# Tuning a minibinder against a bacterial dehydratase

The target was a 3-hydroxyacyl-ACP dehydratase from Flavobacteriaceae, possibly a single domain of the protein. Its binding site spanned helices, strands and loops, mixing hydrophobic side chains with exposed backbone and a few positive charges.

Target sequence: MNLDNFYKIQSRKLVDESSLSVTLQLNDAHIIYTGHFPNHPVLPGVAMFQIIKELSEEHFNTTFFMQHVSRAKFLNLVDPFQNNVLVFQLVFQQEENTLKVKNSTTFANGVSVMQCSLVFRELC

Starting minibinder, 63 residues: DEDFDFEEFEEKNNVNYRLFKENGKKPSEKVFKKLVKLAKKMLKEMGKPPTEERAEILIYGVR

Predicted structure:
Amino acid sequence: MNLDNFYKIQSRKLVDESSLSVTLQLNDAHIIYTGHFPNHPVLPGVAMFQIIKELSEEHFNTTFFMQHVSRAKFLNLVDPFQNNVLVFQLVFQQEENTLKVKNSTTFANGVSVMQCSLVFRELC
Amino acid sequence: DEDFDFEEFEEKNNVNYRLFKENGKKPSEKVFKKLVKLAKKMLKEMGKPPTEERAEILIYGVR
């Protein structure tokens, strides 16, 4: 099950043929933050992987399955009550049944939050 | 093949896991179970054992 009502897309921009910049706003009222962590809300790392998957699925209008996660670096904590706007800069490399995604996520002011490389596959 | 080794994440680069682990705070059981369920789904998709230990690596982004 994905995370329901976790964020809203504010904008999408095609930077070039294979690059997408997505600005989104986290829902700081999400029940996840009541428990992760009590009195200390922090965006979970796995939620960021799920967001990238969903952004990629929407962009290509298909369902993806996680095949690989690599080079994941979490550089800054995200407290959605302090900073709830994130910019995902995604670089895609599309092959027959797989999609390679390089992600650089920042706050709105450009400060790095997280970097990772993902590989998704389509059905089977 | 050199792109990733899940068990070799550098802890110094993951402020989420280090801050929480060192401060002794624990997620609520209800929320943790939701996060573990999501992480285990991803592990199964990747063909990796869907253990809680591996799920925590995905949740916090560190070994």

Every structure here was predicted, and effects on binding were scored by a model rather than measured.

At the outset, the binder's third helix ran from target Ile32, past Val46, to the strand around Met66. Its second helix reached target Phe37 and Leu77, while its fourth hydrogen-bonded to the backbone of target Gly45 and Val46. Each candidate added mutations to the best binder so far, called the baseline.

## 1. p.Tyr60His

Tyr60, in the binder's fourth helix, rested against target Phe37. With histidine there, the modelled interface improved, and this became the baseline.

His60 kept the Phe37 contact, so a smaller ring apparently sufficed. Elsewhere, binder Asn16 lost target Leu77, but binder Val15 gained contacts with target Phe74 and Leu75, including a backbone hydrogen bond to Phe74. The benefit may have been indirect.

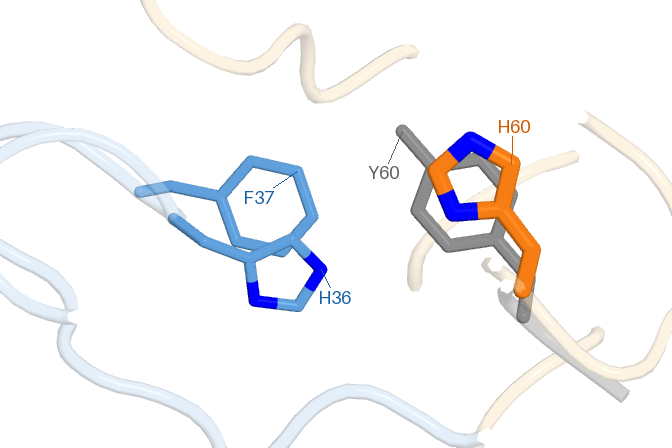
The p.Tyr60His mutation, with the old side chain gray, the new one orange, and target His36 and Phe37 blue. These views use one predicted model apiece and draw its polar contacts as dashes; the description keeps to bonds found in a majority of the models.

## 2. p.Leu38His + p.Glu45Gln + p.Met46Gln

All three lay in the binder's third helix. Leu38 touched target Leu3, Val46 and Gln50; Glu45 formed a salt bridge with target Lys53; and Met46 lay along target Met66, Gln67 and His68.

The candidate was far inferior by the score and was discarded. It could not be placed reliably on the target. Making two hydrophobic residues polar while removing a charge probably undermined the helix's fit, though no single mutation could be blamed.

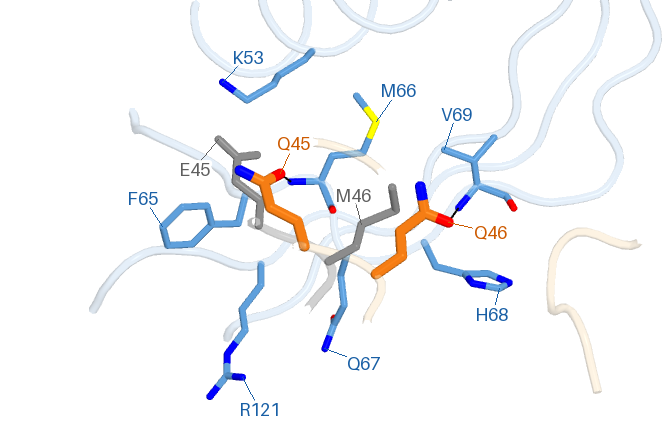
Mutations p.Met46Gln and p.Glu45Gln beside target Lys53, Arg121 and the stretch from Phe65 to Val69.

## 3. p.Glu10Asp

Glu10, in the binder's first helix, had no consistent partner on the target. Shortening it left the score essentially unchanged, and the baseline stayed.

Asp10 grazed target Ala72 and Lys73. Binder Asn14 gained target Phe74 while binder Phe6 and Phe9 lost contacts, perhaps an even trade.

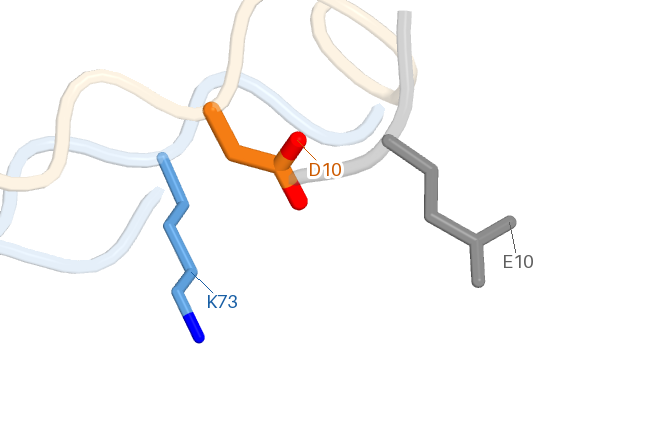
The p.Glu10Asp mutation near target Lys73, with the old binder superimposed on the new pose.

## 4. p.Met46Val + p.Leu58Phe + p.Ile59Trp

Binder Met46 lined the target's Met66 strand. In the fourth helix, binder Leu58 touched target Val46 and Phe49, and binder Ile59 made backbone hydrogen bonds to target Gly45 and Val46.

This combination underperformed severely in silico and was dropped. No dependable binding pose emerged. Two bulky rings may have crowded the surface around target Val46, and valine lacks methionine's reach, but these effects were not separated.

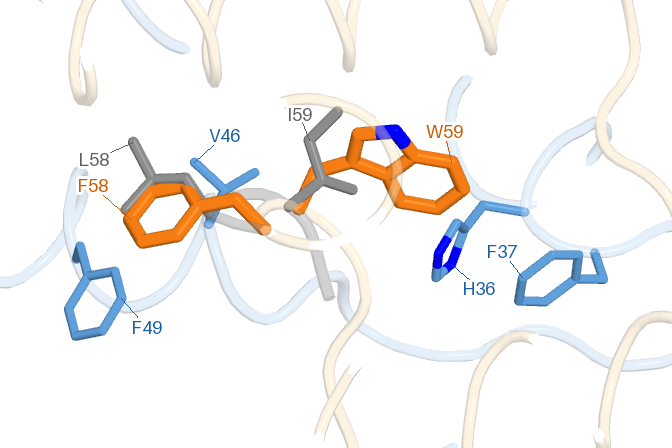
Mutations p.Ile59Trp and p.Leu58Phe with target His36, Phe37, Val46 and Phe49.

## 5. p.Leu19Ile + p.His60Glu

Leu19, in the binder's second helix, contacted target Phe37, Val42 and Leu77, and binder His60 also touched Phe37. The pair performed about as well as the baseline in silico and was not adopted.

Ile19 made no stable contact, whereas Glu60 hydrogen-bonded to target His36. The new polar interaction may have offset the lost packing.

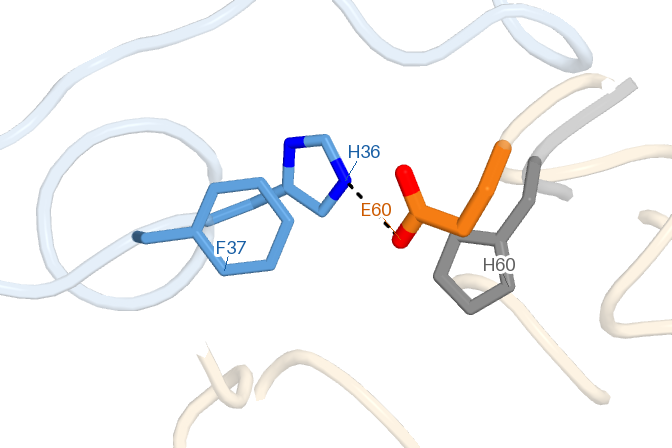
The p.His60Glu mutation beside target His36 and Phe37.

## 6. p.Glu7Asp + p.Lys12Arg + p.Asn16Phe

Binder Glu7, in a loop, and Lys12, in the first helix, had no lasting target contacts. Asn16, in the second helix, touched target Phe74. Together the mutations were expected to enhance affinity, and all three entered the baseline.

Asp7 and Arg12 remained unengaged, but Phe16 nestled among target Val42, Pro44, Gly45, Phe74 and Leu77. Binder His60 also gained a hydrogen bond to target His36. An aromatic ring covering that nonpolar patch was the likeliest explanation, although it was never introduced alone.

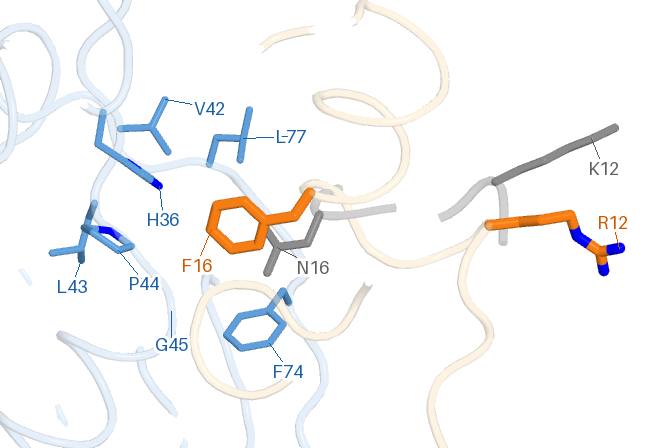
Mutations p.Asn16Phe and p.Lys12Arg, with target residues including Val42, Pro44, Phe74 and Leu77.

## 7. p.Glu10Asp + p.Asn13Ser + p.Asn14Glu

In the binder's first helix, Glu10 had no regular partner and Asn13 only brushed target Phe74. Asn14, in the following loop, lay against the same ring. The modelled interface deteriorated, so the baseline stood.

None of the new residues held a target contact, and binder Val15 lost its backbone hydrogen bond to target Phe74 and its packing with Phe74 and Leu75. Altering this turn probably unsettled the start of the second helix.

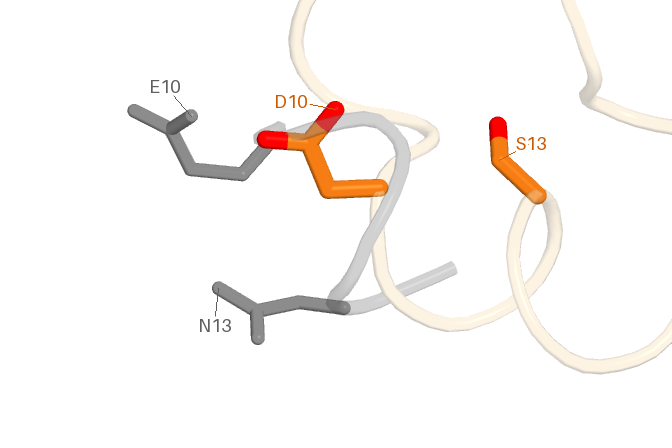
Mutations p.Glu10Asp and p.Asn13Ser, with no target residue near enough to draw.

## 8. p.Leu19Ile + p.His60Glu

This pair returned on a baseline where binder Leu19 touched target Phe37 and Leu77, and binder His60 hydrogen-bonded to target His36. This time it was inferior by the score and was set aside.

Ile19 again disengaged, and binder Asn14 and Val15 lost target Phe74. Glu60 merely reproduced a bond that histidine already supplied, so it may have had nothing to offer in compensation.

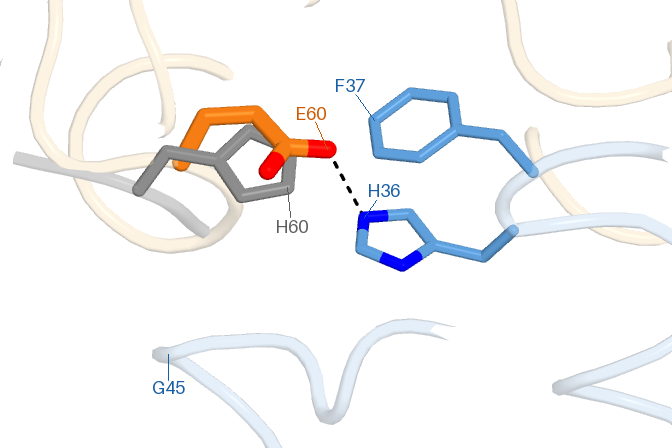
The p.His60Glu mutation with target His36, Phe37 and Gly45.

## 9. p.Leu38Ile

From the third helix, binder Leu38 reached target Leu3, Val46 and Gln50. Its isomer made little difference to predicted affinity, and leucine was retained.

Ile38 instead touched target Asn2 and Leu3. The position seemed to tolerate a different hydrophobic shape.

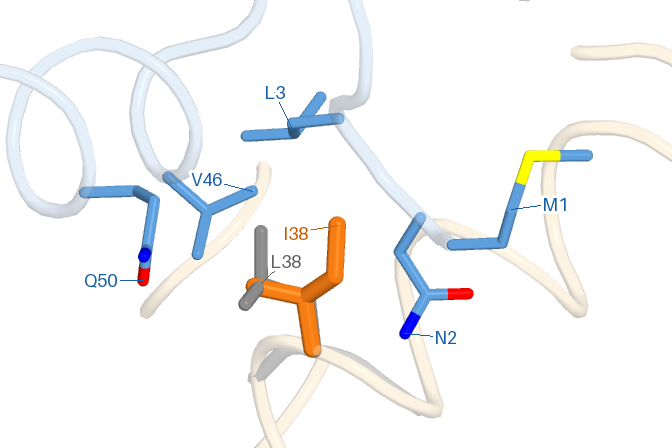
The p.Leu38Ile mutation among target Met1, Asn2, Leu3, Val46 and Gln50.

## 10. p.Asn14Tyr + p.Glu45Ile

Binder Asn14 leaned on target Phe74. Binder Glu45 paired with target Lys53, lay against Phe65 and Met66, and hydrogen-bonded to the Met66 backbone, while its own backbone bonded to target Arg121. The mutations were expected to reduce affinity sharply and were rejected.

The model found no convincing arrangement for the complex. Isoleucine cannot supply a carboxylate's salt bridge or hydrogen bonds, a plausible cause, though the bulky tyrosine may also have contributed.

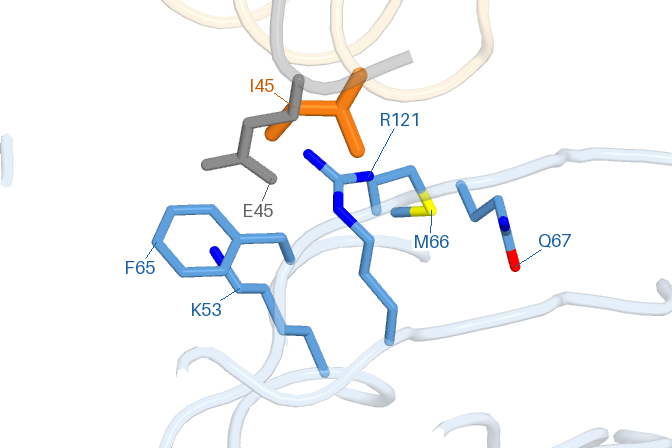
The p.Glu45Ile mutation, overlaid on the earlier design's pose, with target Lys53, Phe65, Met66, Gln67 and Arg121.

## 11. p.Phe20Met + p.Pro49Glu

Phe20, in the binder's second helix, met target Phe37, while binder Pro49 sat in a loop without a consistent target contact. The candidate outperformed the baseline in silico and replaced it.

Met20 still touched Phe37, and Glu49 found no partner, so the contacts did not explain the gain. A more adaptable side chain or a less constrained loop might have helped.

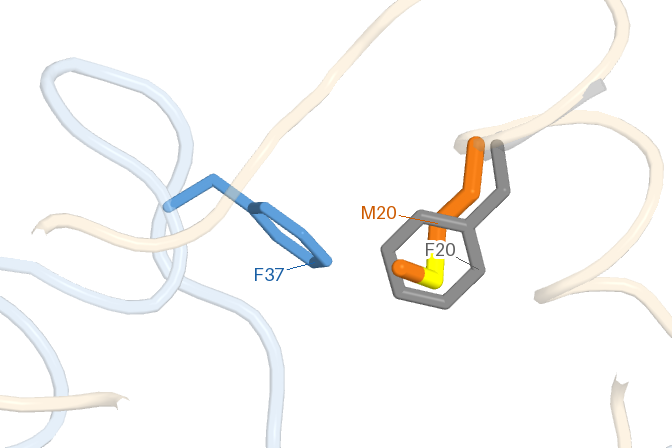
The p.Phe20Met mutation next to target Phe37.

## 12. p.Glu10Asp

In the new baseline, binder Glu10 formed a salt bridge with target Lys73. Aspartate proved neither superior nor inferior by the score, and glutamate stayed.

The shorter side chain lost that interaction, suggesting that the bridge contributed little, as is common for charge pairs exposed to water.

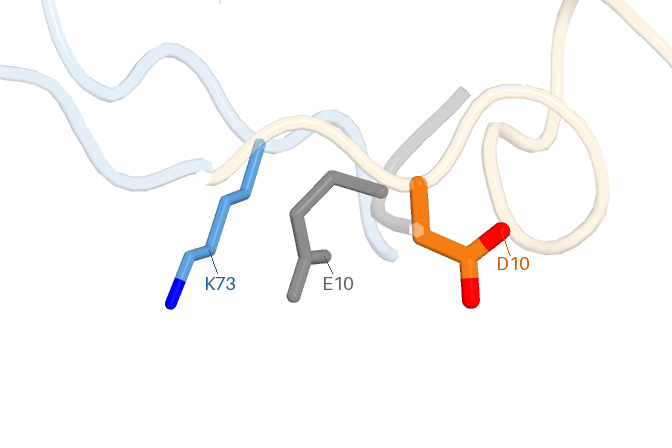
The p.Glu10Asp mutation and target Lys73.

## 13. p.Leu19Ile

Binder Leu19, still touching target Phe37 and Leu77, was now mutated alone. The modelled interface deteriorated markedly, and the baseline was kept.

Ile19 lost both partners. Binder Tyr17 picked up target Phe37, but binder Asn14 lost its contact with target Phe74, and binder Val15 its backbone bond to that residue. Isoleucine branches closer to the backbone than leucine, which in this setting may have shifted the second helix.

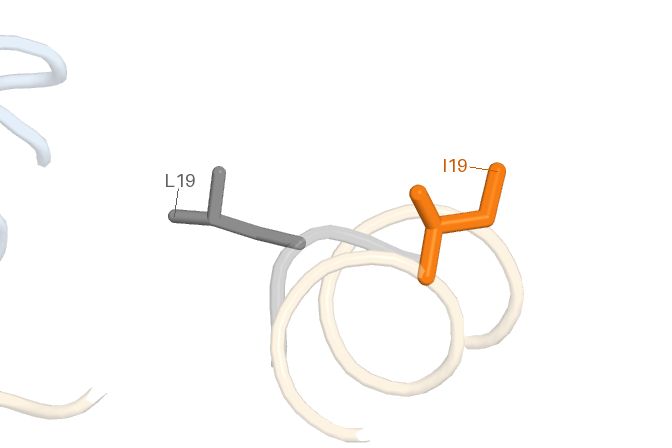
The p.Leu19Ile mutation, with the old binder aligned to the new pose and no target residue close enough to show.

## 14. p.Glu10Asp + p.Leu19Ile

This candidate combined the previous two, altering binder Glu10, paired with target Lys73, and binder Leu19, against target Phe37 and Leu77. It came out roughly level with the baseline in silico and was not carried forward.

Here Ile19 reached target Phe37, His40 and Leu77, and Asp10 made a backbone hydrogen bond with target Ala72. Isoleucine could therefore fit, and its cost apparently depended on how the surrounding binder settled.

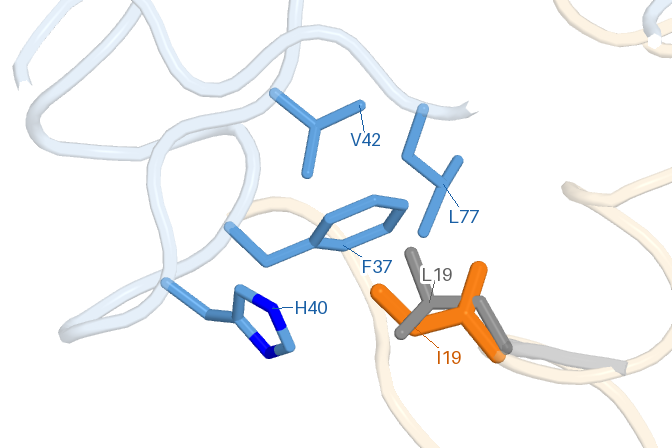
The p.Leu19Ile mutation with target Phe37, His40, Val42 and Leu77.

## 15. p.Glu10Ile + p.Met20Tyr + p.Glu45Asp

Binder Glu10 and Glu45 formed salt bridges with target Lys73 and Lys53, respectively, and binder Met20 touched target Phe37. The trio underperformed in silico and was not kept.

Neither Ile10 nor Tyr20 maintained a target contact. Asp45 stayed against target Phe65 and Met66 but lost the salt bridge and the hydrogen bond to the Met66 backbone. Aspartate was probably too short despite its matching charge, although the other losses may also have mattered.

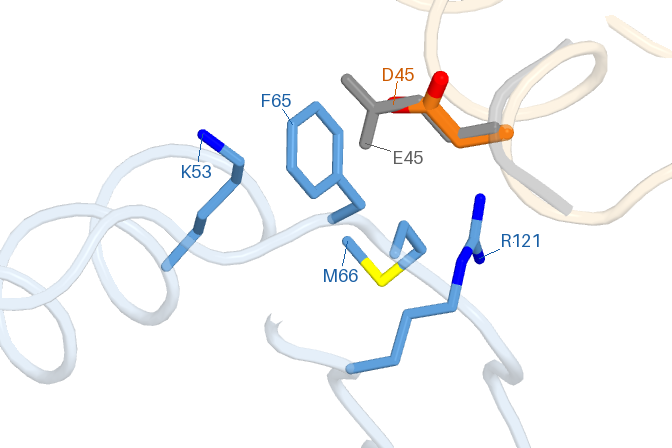
The p.Glu45Asp mutation facing target Lys53, Phe65, Met66 and Arg121.

## 16. p.Val15Lys + p.Met42Ala + p.Ile59Leu

Binder Val15 lay along the target loop from Phe74 to Leu77. Binder Met42, in the third helix, touched target Val46, Phe49, Gln50 and Met66, and binder Ile59 bonded to the backbone of target Gly45 and Val46. By the score, the result was greatly inferior, leaving the baseline in place.

Lys15 had no stable partner, Ala42 scarcely reached target Met66, and Leu59 touched target Val46 without the backbone bonds. Losing hydrophobic packing and hydrogen bonds together likely explained the decline.

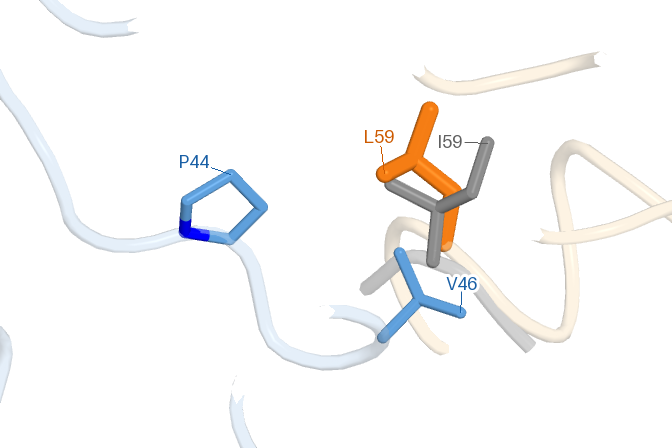
The p.Ile59Leu mutation beside target Pro44 and Val46.

## 17. p.Val15Tyr + p.Leu35Met + p.Ala39Met

Binder Val15 lined the target's Phe74 loop. In the binder's third helix, Leu35 sat against target Ile32, His36 and Pro44, and Ala39 skimmed target Val46. These mutations were expected to reduce affinity substantially, and none was retained.

The pose was too uncertain to assign contacts. Each replacement was longer or bulkier, so crowding was a reasonable guess.

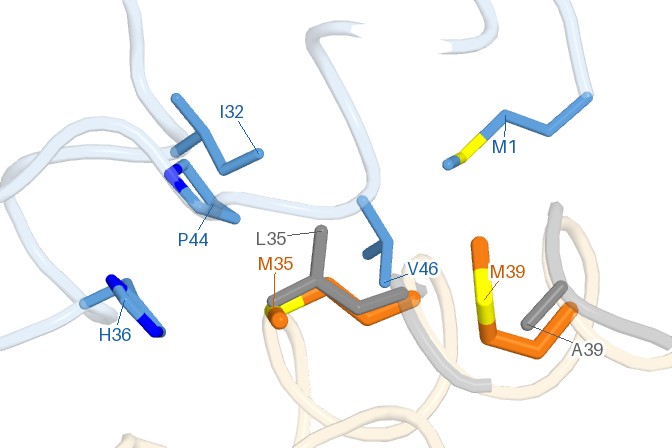
Mutations p.Leu35Met and p.Ala39Met with target Met1, Ile32, His36, Pro44 and Val46.

## 18. p.Phe16Ser + p.Ser28Thr

Binder Phe16 covered the patch around target Pro44 and Phe74, and binder Ser28, in a loop, made a backbone hydrogen bond with target Gly35. The modelled interface deteriorated, and the baseline held.

Thr28 kept that bond and added a contact with target Pro38, whereas Ser16 only brushed target Val42 and Leu77. Removing the ring was the more likely cause, consistent with candidate 6.

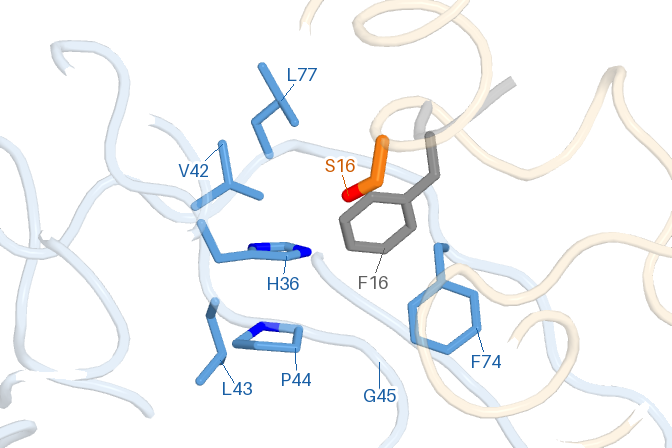
The p.Phe16Ser mutation, with target residues including Val42, Pro44, Gly45, Phe74 and Leu77.

## The resulting design

Candidate 11 was the best overall. It carried p.Glu7Asp + p.Lys12Arg + p.Asn16Phe + p.Phe20Met + p.Pro49Glu + p.Tyr60His, was far superior to the starting design by the score, and had a confidently predicted interface.

Final sequence: DEDFDFDEFEERNNVFYRLMKENGKKPSEKVFKKLVKLAKKMLKEMGKEPTEERAEILIHGVR

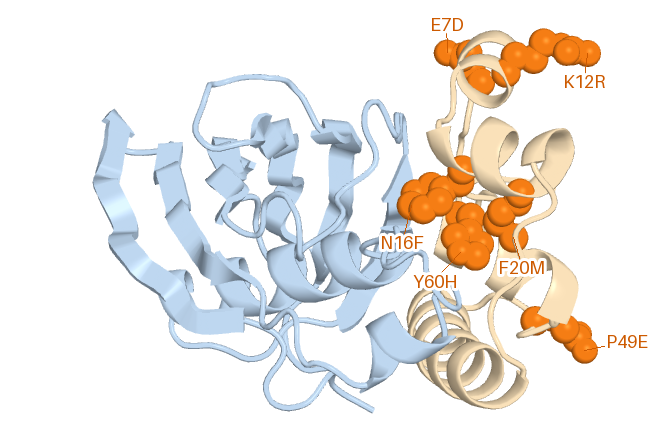
The final complex, with the target pale blue, the binder pale orange and side chains that differ from the start as orange spheres.

## What this target wants from a binder

The predictions favored a hydrophobic face held in register by backbone hydrogen bonds to target Gly35, Gly45, Val46, Met66 and Phe74. On the binder's second helix, that meant compact Val15 along the target's Phe74 loop, an aromatic ring at position 16, and leucine at 19 spanning target Phe37 and Leu77, with methionine beside it at 20.

On the third helix, the favored binder had nonpolar Leu35, Met42 and Met46, either leucine or isoleucine at 38, and a glutamate at 45 long enough to reach target Lys53. The fourth kept aliphatic Leu58 and Ile59, and histidine was preferred to tyrosine at 60. Binder position 10 accepted either acidic residue.

The predictions argued against shortening or neutralizing binder Glu45, replacing Asn14, putting small or polar residues on the hydrophobic face, and adding bulk near target Val46. Those warnings came from combined mutations, so individual blame remained uncertain. Isoleucine at binder position 19 was also a poor bet: depending on its companions, it ranged from neutral to strongly unfavorable in silico.